# Fitting a Minibinder to a DUF4440 Protein

A surface that mixes aromatic rings, exposed backbone and charged side chains posed a chemical problem: a binder had to cover the greasy patches without leaving buried polar groups unpaired. Here that surface belonged to a DUF4440 domain-containing protein from unclassified Hyphomicrobiales.

Target sequence: MERSLLDCATAEIVERHEFFVRWYTDPSPDGAEFARSETAFDAEFVMVTPDGDAHGHAQVIEFLRGARGSADAGFRIAIEAVEPLWQGEDAILVGYVEAQQRDGLSTRRRSSALFVRSEAAPQGVAWRHLQETWLDMKT

Starting binder, a helical minibinder of 86 residues: SRELAEALLAGDIEKARRLLRKVVRRMLKRGTPIVVYFTLKELIQAAAVEKKGAGIAQDPEFRAFFQRLSEILEELLEEVEEEEAQ

The two are predicted to dock like this:
């Protein structure tokens, strides 16, 4: 069954953030789930965090590996708005809003993410580039 | 993290350093040094955004203090890891 790039990217955004919550809050998670999540990130993946720093694939994977069980049970992520910004034949740029609760803080950030088609990736698309910017709390 | 963000926003680097050491020790019990470094920087920035709004991320004085925080955090992580290896 063929899925649109937008459907693949939307599912990947949601599934990956659900994985982050499980991984960060469960000190004894399924290691196969982590290995599957590694395949979601393209080898040339770059993430730009809200402070403007850029992080490559190896750094992000190392961070995720070490993040197992590092957050309290109140850690929550919600994806609030997903919209296509641009689409080519084998890539899609998607915008979304990520709301988090962590350590008693509620935050929102706007993300722009470029996905490329990938047979190895769990949802058929891999994260190629991600940039995040802080938002004020919803008005 | 709010107390730490408030010290940073006030420019009180010595109070921020003292608070940061306490938080780093606690966080290293559950995460690697890389995780502590980036998570703590994110949480401090998030707390500042909560208090002052998202525009604080672009404020030159805040950015300068945040850079100094990053340097202090690197030093503290090395110190705490050495103490725990003893």
């Amino acid at each position: 069954m063929e899925r649109s790039l937008l459907d693949c990217a939307t599912a990947e955004i949601v599934e990956r953030h659900e994985f982050f919550v499980r991984w960060y809050t469960d000190p004894s998670p399924d290691g196969a789930e982590f290995a599957r999540s590694e395949t979601a990130f393209d080898a040339e993946f770059v993430m730009v965090t809200p402070d403007g720093d850029a992080h490559g694939h190896a750094q992000v994977i190392e961070f995720l590996r070490g993040a197992r069980g590092s957050a309290d049970a109140g850690f929550r992520i919600a994806i609030e708005a997903v919209e296509p910004l641009w689409q080519g034949e084998d890539a899609i740029l998607v915008g979304y809003v990520e709301a988090q609760q962590r350590d008693g803080l509620s935050t929102r950030r706007r993300s722009s993410a470029l996905f490329v088609r990938s047979e190895a990736a769990p949802q058929g698309v891999a994260w190629r580039h991600l940039q995040e910017t802080w938002l004020d709390m919803k008005t | 993290s709010r107390e730490l963000a408030e010290a940073l926003l006030a420019g009180d680097i010595e109070k921020a350093r003292r608070l940061l050491r306490k938080v780093v020790r606690r966080m290293l019990k559950r995460g690697t040094p890389i995780v502590v470094y980036f998570t703590l920087k994110e949480l401090i920035q998030a707390a500042a955004v909560e208090k002052k709004g998202a525009g604080i991320a672009q404020d030159p004085e805040f950015r300068a203090f945040f850079q100094r925080l990053s340097e202090i955090l690197e030093e503290l992580l090395e110190e705490v890891e050495e103490e725990e290896a003893q």

The binder's third helix lay across the site, running from the target's Phe63, past its Asp53 and Arg109, to its Trp134 and Leu105. Each candidate was made by editing the incumbent, the best design so far, and was compared with it. All structures and binding changes were computed, and none was measured.

## The charged contacts and the rim

The first candidate carried p.Ser1Met + p.Gly31Phe + p.Glu42Asp + p.Glu50Gln. Ser1 had grazed the target's Leu105, Gly31 its Gly66 and Ser70, and Glu50 its Leu105 and Ser106. Glu42 had formed a salt bridge with target Arg109 and leaned on Trp134. The predicted binding call was a gain, and this candidate became the incumbent, with all four edits carried forward.

Phe31 now covered the target's Gly69 and Ser70, where the binder's Arg30 lost its hold. Gln50 lay against target Leu105 and hydrogen-bonded to the backbone of Ser106. Asp42 kept only the salt bridge, Met1 brushed target Asp103, and the binder's Lys41 gained a bridge to target Asp51. The added ring and polar pairings plausibly helped, although no edit was isolated.

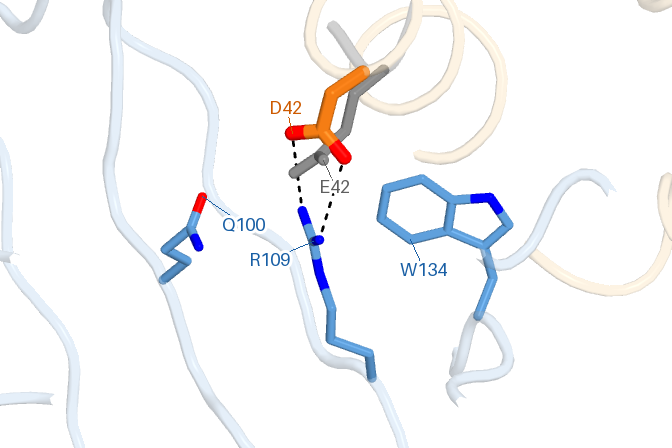
The p.Glu42Asp edit near target Gln100, Arg109 and Trp134, with the old side chain gray, the new one orange and target residues blue. Each close-up shows one of several predicted models, with close polar atoms joined by dashes; only those that persist from model to model count as bonds in the text.

In p.Ala10Ser + p.Ile34Ala + p.Asp42Glu + p.Arg63Lys, Ile34 had rested on the target's Gln59, Glu62 and Phe63, and Asp42 had paired with its Arg109. The binder's Ala10 and Arg63 had no lasting contact. The modelled verdict was unfavorable. Glu42 kept the bridge, but Ala34 only skimmed target Phe63, so lost hydrophobic packing was the likeliest cost.

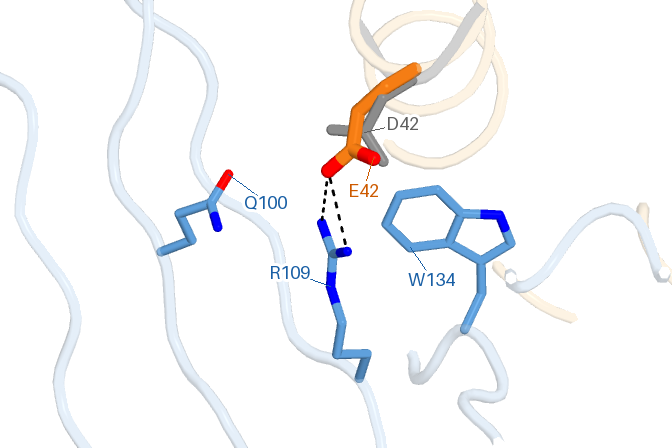
The p.Asp42Glu edit near target Gln100, Arg109 and Trp134.

Next came p.Met1Tyr + p.Arg30Leu + p.Gly53Asn + p.Phe66Gln. Met1, Arg30 and Gly53 had brushed the target's Asp103, Gly69 and Asp136, respectively, while the binder's Phe66 had packed against target Asp51. Once these edits were in, predicted affinity was far lower. No reliable binding arrangement emerged, so there were no contacts to explain the drop.

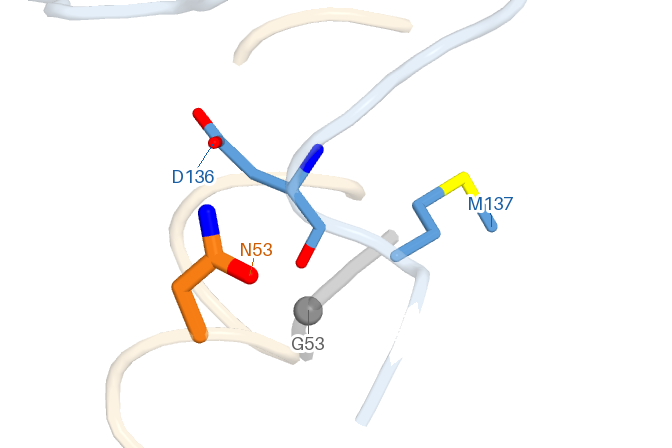
The p.Gly53Asn edit near target Asp136 and Met137.

For p.Arg30His + p.Lys41Arg, Arg30 had been just within reach of target Gly69, and Lys41 had bridged the target's Asp51 and Asp53. The pair rendered the binder about as sticky as before in the model, and the incumbent stayed. His30 made no stable contact, while Arg41 kept the bridges, suggesting that either positive side chain suited this acidic patch. The binder's Gln45 gained a hydrogen bond to target Asp51 as its Phe66 left that residue.

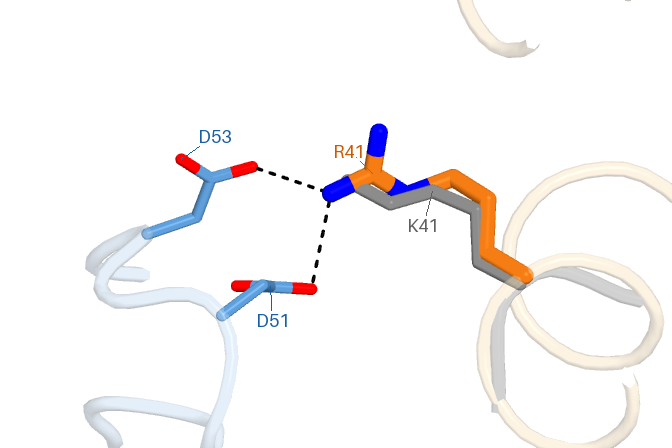
The p.Lys41Arg edit beside target Asp51 and Asp53.

## Close packing and the flanking helices

The candidate p.Val35Asn + p.Ala46Val altered two small residues of helix 3. Val35 had nestled against the target's Phe63, Gly66 and Ala67, and Ala46 against its Trp134. With these edits, engagement was expected to be severely impaired. Asn35 lost target Ala67 and put an amide on a nonpolar patch, probably shedding water with little in return. Val46 reached the target's Leu105 and Thr107 as well, but the binder's Arg2 lost its grip on target Gly104 and Leu105, so crowding may also have contributed.

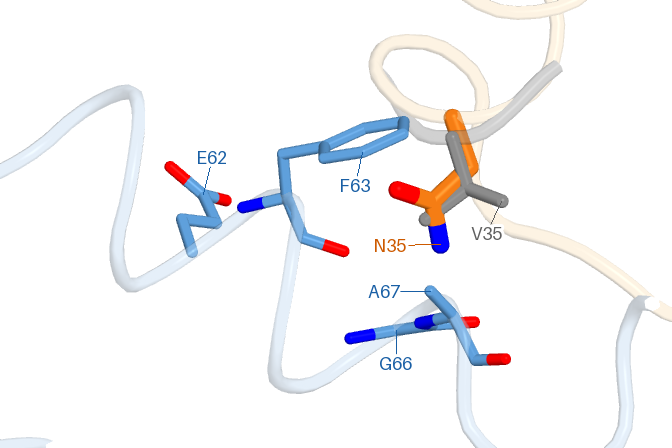
The p.Val35Asn edit among target Glu62, Phe63, Gly66 and Ala67.

Two rings in helix 5 were replaced in p.Phe62Lys + p.Phe66Met. The binder's Phe62 had no persistent target contact, while its Phe66 had lain against target Asp51. With both edits in place, the binder appeared in the calculation to underperform the incumbent. Neither new residue held onto the target, and the binder's Leu43 slipped off target Arg102. The rings may have braced the binder's fold, in addition to Phe66 supplying contact surface.

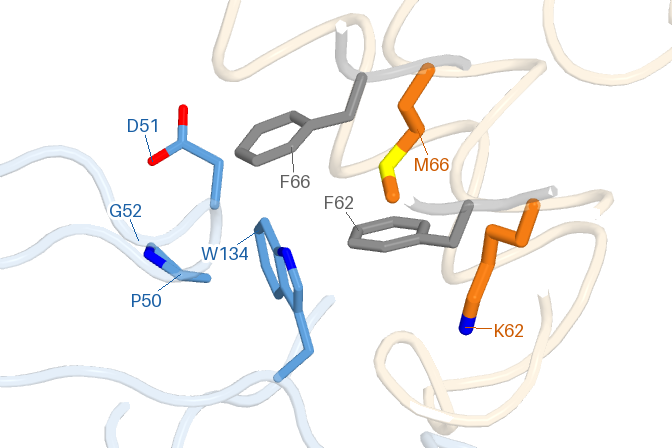
The p.Phe62Lys + p.Phe66Met edits, with target Pro50, Asp51, Gly52 and Trp134.

In p.Ala54Met + p.Phe66Ser, Ala54 had sat against the target's Trp134, Leu135 and Asp136, with a backbone hydrogen bond to Asp136. Phe66 had covered target Asp51. The computed binding call was a loss. Met54 made only glancing contact and lacked the hydrogen bond, and Ser66 had no steady partner. A longer side chain at position 54 probably held the backbones apart, though the missing ring could have shared the blame.

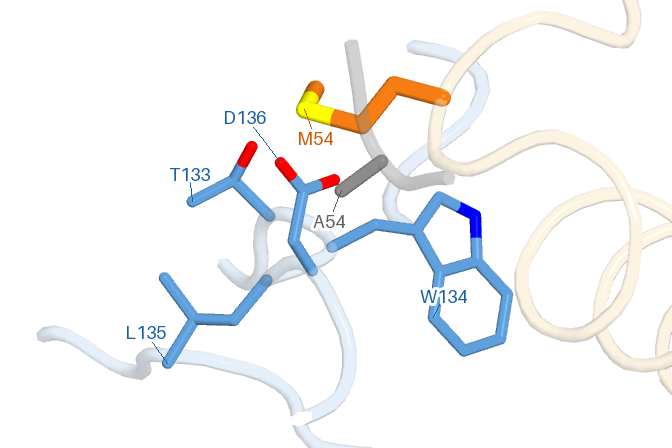
The p.Ala54Met edit beside target Thr133, Trp134, Leu135 and Asp136.

The edits p.Ala54Glu + p.Phe62Pro again replaced the alanine lying along target Trp134 to Asp136, together with a binder phenylalanine that had no regular target contact. The predicted verdict was unfavorable. Neither new residue kept a partner on the target, and contacts around the binder's first helix shifted. Glu54 may have been both too large and repelled by target Asp136, while proline could have distorted helix 5.

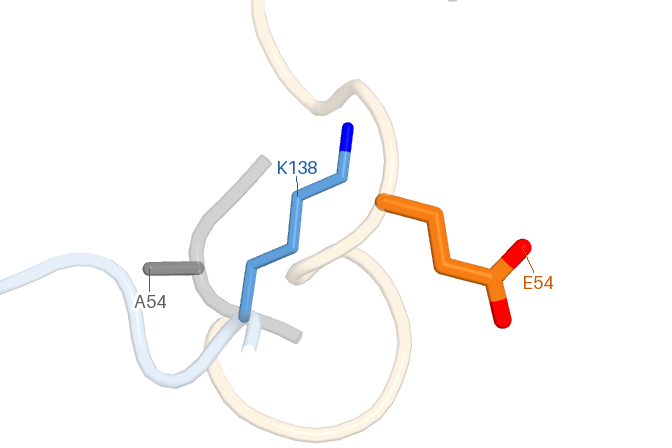
The p.Ala54Glu edit with target Lys138, the old binder laid onto the new pose.

## The central helix and its adjoining loops

In p.Arg30Ala + p.Val35Leu + p.Phe38Lys + p.Gln45Tyr, Arg30 had skimmed target Gly69. Val35 had fitted against the target's Phe63, Gly66 and Ala67, Phe38 against its His55 and Phe63, and Gln45 against its Trp134. With these in the sequence, modelled affinity was much lower.

Lys38 formed salt bridges to the target's Asp51 and Asp53 but left its His55. Leu35 lost target Gly66, Tyr45 stayed on target Trp134, and Ala30 made no lasting contact. The binder's Asp42 also came close to the like-charged target Asp51. The new bridges evidently could not offset the combined changes in packing and charge.

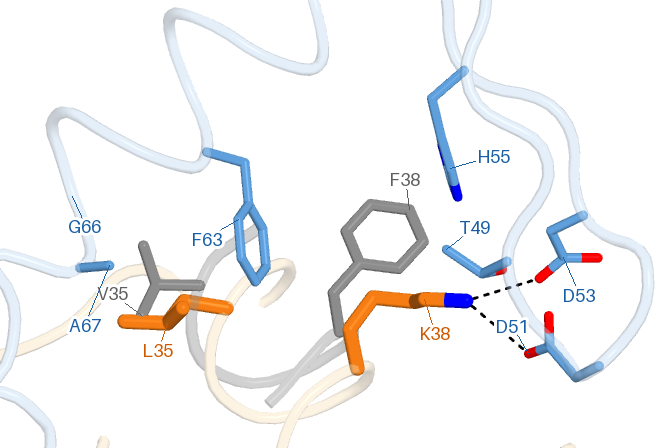
The p.Val35Leu + p.Phe38Lys edits among target Asp51, Asp53, His55, Phe63, Gly66 and Ala67.

The next candidate was p.Phe31Asn + p.Phe38Leu + p.Gln45Ile + p.Phe66Ser. Phe31 had covered the target's Gly69 and Ser70, Phe38 its His55 and Phe63, Gln45 its Trp134, and Phe66 its Asp51. These edits made the binder far less sticky in the prediction, and the model could not place it with confidence. Removing three rings at once may have stripped too much packing surface, but no contacts were available to test that idea.

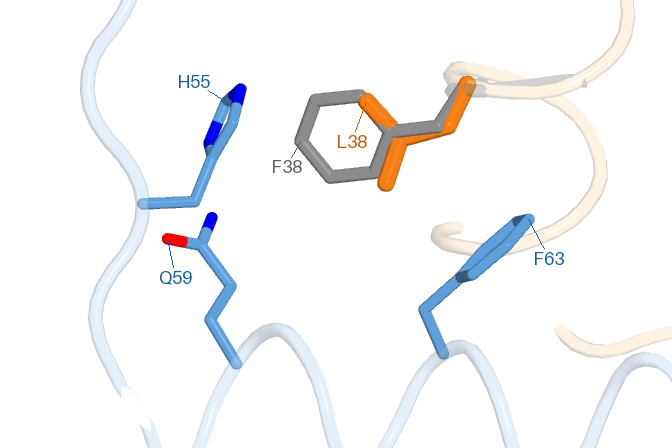
The p.Phe38Leu edit near target His55, Gln59 and Phe63, the variant laid onto the earlier design's pose.

For p.Arg30Ile + p.Gly53Lys, Arg30 and Gly53 had only grazed the target's Gly69 and Asp136, respectively. Engagement was predicted to be greatly impaired. Ile30 found no steady partner, Lys53 lay on target Met137, and the binder's Arg2 and Leu43 lost their holds on the target's Arg102-to-Leu105 stretch. Glycine can adopt backbone angles that other residues resist, and the loop may have needed that freedom, which would also fit the Asn53 result. Both candidates, however, also put a hydrophobic residue at position 30.

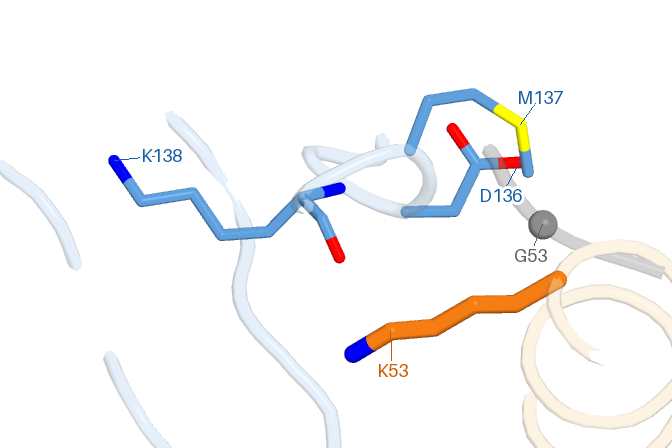
The p.Gly53Lys edit beside target Asp136, Met137 and Lys138.

In p.Met1Tyr + p.Phe38Trp + p.Lys41Arg + p.Asp42Pro, Met1 had brushed target Asp103 and Phe38 had rested on the target's His55 and Phe63. Lys41 had paired with target Asp51 and Asp53, and Asp42 with target Arg109. In the model, this binder appeared to fall far short of the incumbent. Tyr1 settled on target Asp103, Trp38 additionally reached target Gln59 and Val60, and Arg41 kept its bridges. Pro42 was the main suspect, since it removed the Arg109 salt bridge and could not donate a backbone hydrogen bond within the helix.

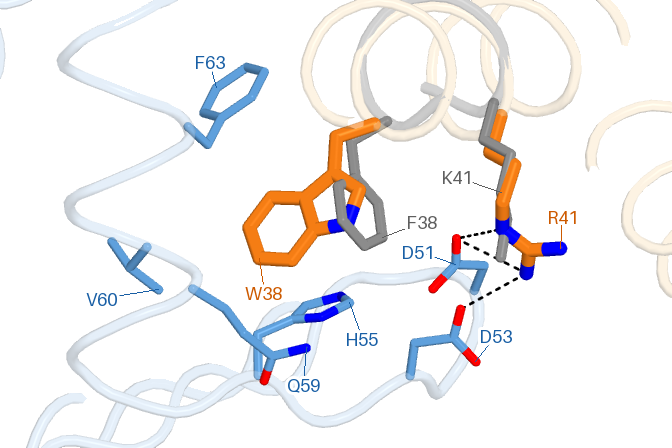
The p.Phe38Trp + p.Lys41Arg edits among target Asp51, Asp53, His55, Gln59, Val60 and Phe63.

The pair p.Leu8Val + p.Phe38Met changed a leucine with no stable target contact and the ring lying on target His55 and Phe63. The computed binding call was a gain, and both edits passed into a new incumbent.

Val8 stayed off the target, and Met38 kept the ring's partners. The binder's Tyr37 gained a hydrogen bond to target Asp53 and its Gln45 settled against target Asp51, although its Arg2 left target Leu105. Flexible, nonpolar methionine may have let the helix seat better, but an indirect effect of Val8 could not be excluded.

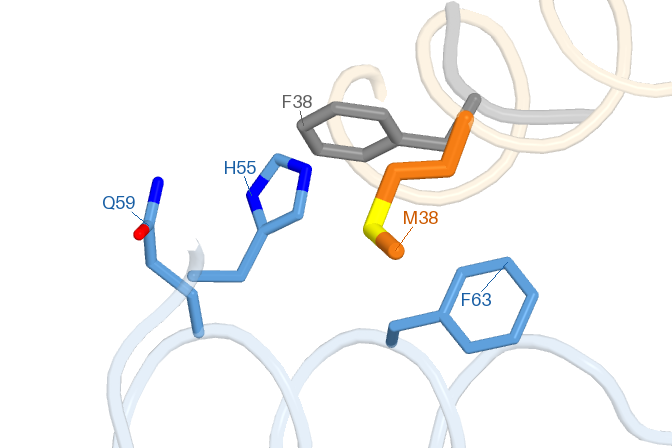
The p.Phe38Met edit against target His55, Gln59 and Phe63.

## The Phe63 and Trp134 patches

In p.Ile34His + p.Tyr37Gln, Ile34 had packed against the target's Glu62 and Phe63, and Tyr37 had hydrogen-bonded to its Asp53. The modelled verdict was strongly unfavorable. The binder took a different pose, with both new residues on target Leu105 and His34 hydrogen-bonded to the backbone of target Ser106. As with Ala34, losing the branched hydrocarbon probably weakened the hold on target Phe63, this time alongside the loss of the tyrosine's bond.

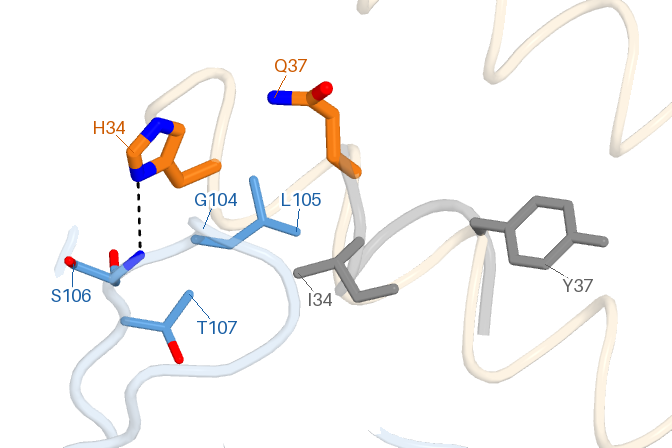
The p.Ile34His + p.Tyr37Gln edits near target Gly104, Leu105, Ser106 and Thr107, the old binder laid onto the new pose.

For p.Phe31Ile + p.Ala54Val, Phe31 had spanned the target's Gly69 and Ser70, and Ala54 had lain along its Trp134 to Asp136. Once these edits were made, expected affinity was far lower. Ile31 kept only target Ser70, perhaps because it lacked a flat face to lay over the loop. Val54 retained the packing but not the backbone hydrogen bond, just as Met54 and Glu54 had lost that bond, suggesting that there was little room beyond a methyl group.

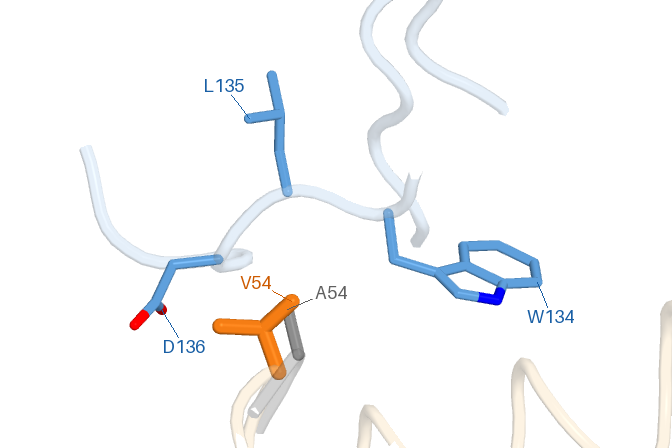
The p.Ala54Val edit beside target Trp134, Leu135 and Asp136.

In p.Met27Phe + p.Val35Ala + p.Met38Leu + p.Gln45Tyr, Met27 had no lasting target contact. Val35 had touched the target's Phe63, Gly66 and Ala67, and Met38 its His55 and Phe63. Gln45 had packed against target Asp51 and Trp134, hydrogen-bonding to the latter. The set left the binder much less sticky by prediction.

Phe27 stayed off the target, Ala35 lost target Phe63, and Leu38 lost target His55. Tyr45 added contact with target Pro50 but gave up the hydrogen bond, and the binder's Tyr37 lost its own to target Asp53. Thinner packing and fewer polar pairings probably acted together.

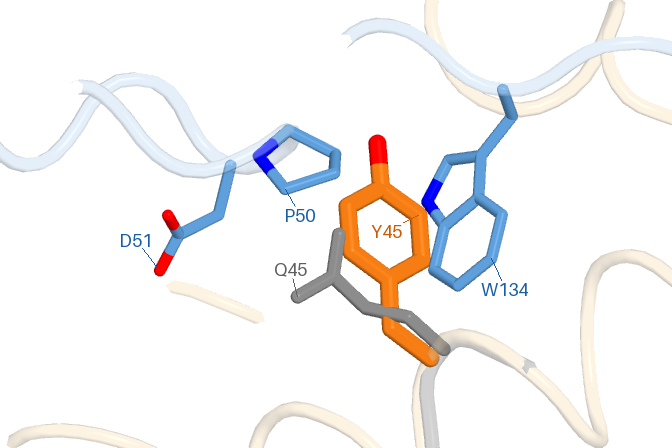
The p.Gln45Tyr edit among target Pro50, Asp51 and Trp134.

In p.Gln45His + p.Ala46Gly, both original residues had rested on target Trp134, with Gln45 also hydrogen-bonding to it and touching target Asp51. Engagement was predicted to be roughly preserved, and the incumbent was kept. His45 reproduced the glutamine's contacts, including the hydrogen bond, which suggested that a compact polar group suited this position. Gly46 only brushed the target's Thr107 and Trp134, at no evident net cost.

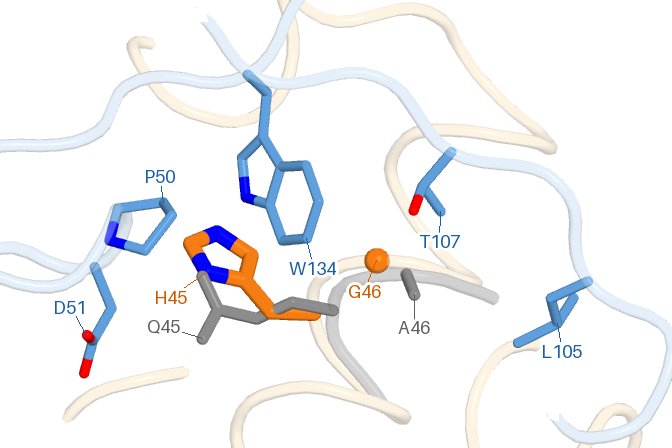
The p.Gln45His + p.Ala46Gly edits among target Pro50, Asp51, Leu105, Thr107 and Trp134.

## What the site asked of a binder

The best design overall carried p.Ser1Met + p.Leu8Val + p.Gly31Phe + p.Phe38Met + p.Glu42Asp + p.Glu50Gln. It was predicted to bind better than the starting design, with a confidently modelled interface.

Final sequence: MRELAEAVLAGDIEKARRLLRKVVRRMLKRFTPIVVYMTLKDLIQAAAVQKKGAGIAQDPEFRAFFQRLSEILEELLEEVEEEEAQ

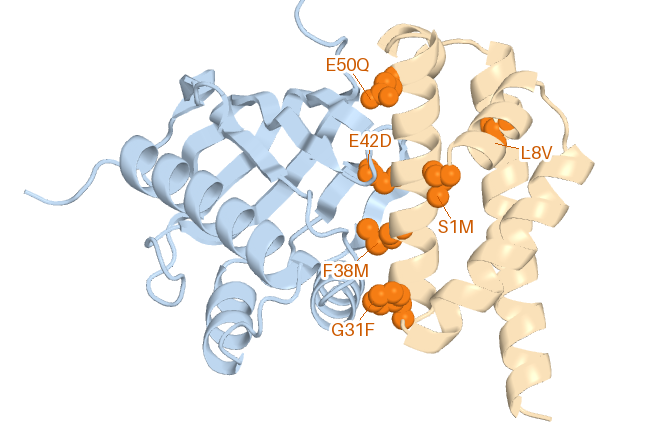
The whole final complex, with the target pale blue, the binder pale orange and side chains that differ from the start as orange spheres.

Because edits always came in groups, preferences at single positions remained inferences. The predictions favored a nonpolar face of Ile34, Val35 and Met38 around target Phe63, with a flat ring at binder position 31 over target Gly69 and Ser70. They favored complementary polar groups alongside it: Lys41 or Arg41 for target Asp51 and Asp53, Tyr37 for target Asp53, Asp42 for target Arg109, and Gln50 for the backbone of target Ser106. Around target Trp134, they favored glutamine or histidine at binder position 45, a very small residue at 46 and alanine at 54. The binder's Leu43, Ala47 and Val49, never varied, completed the packing on target Arg102, Leu105 and Trp134, respectively.

The predictions went against candidates that enlarged the binder's Gly53 or Ala54, replaced its Ile34, Val35 or Phe66, or put proline into a helix. Added bulk and new salt bridges did not rescue designs that had lost close packing or existing polar pairs.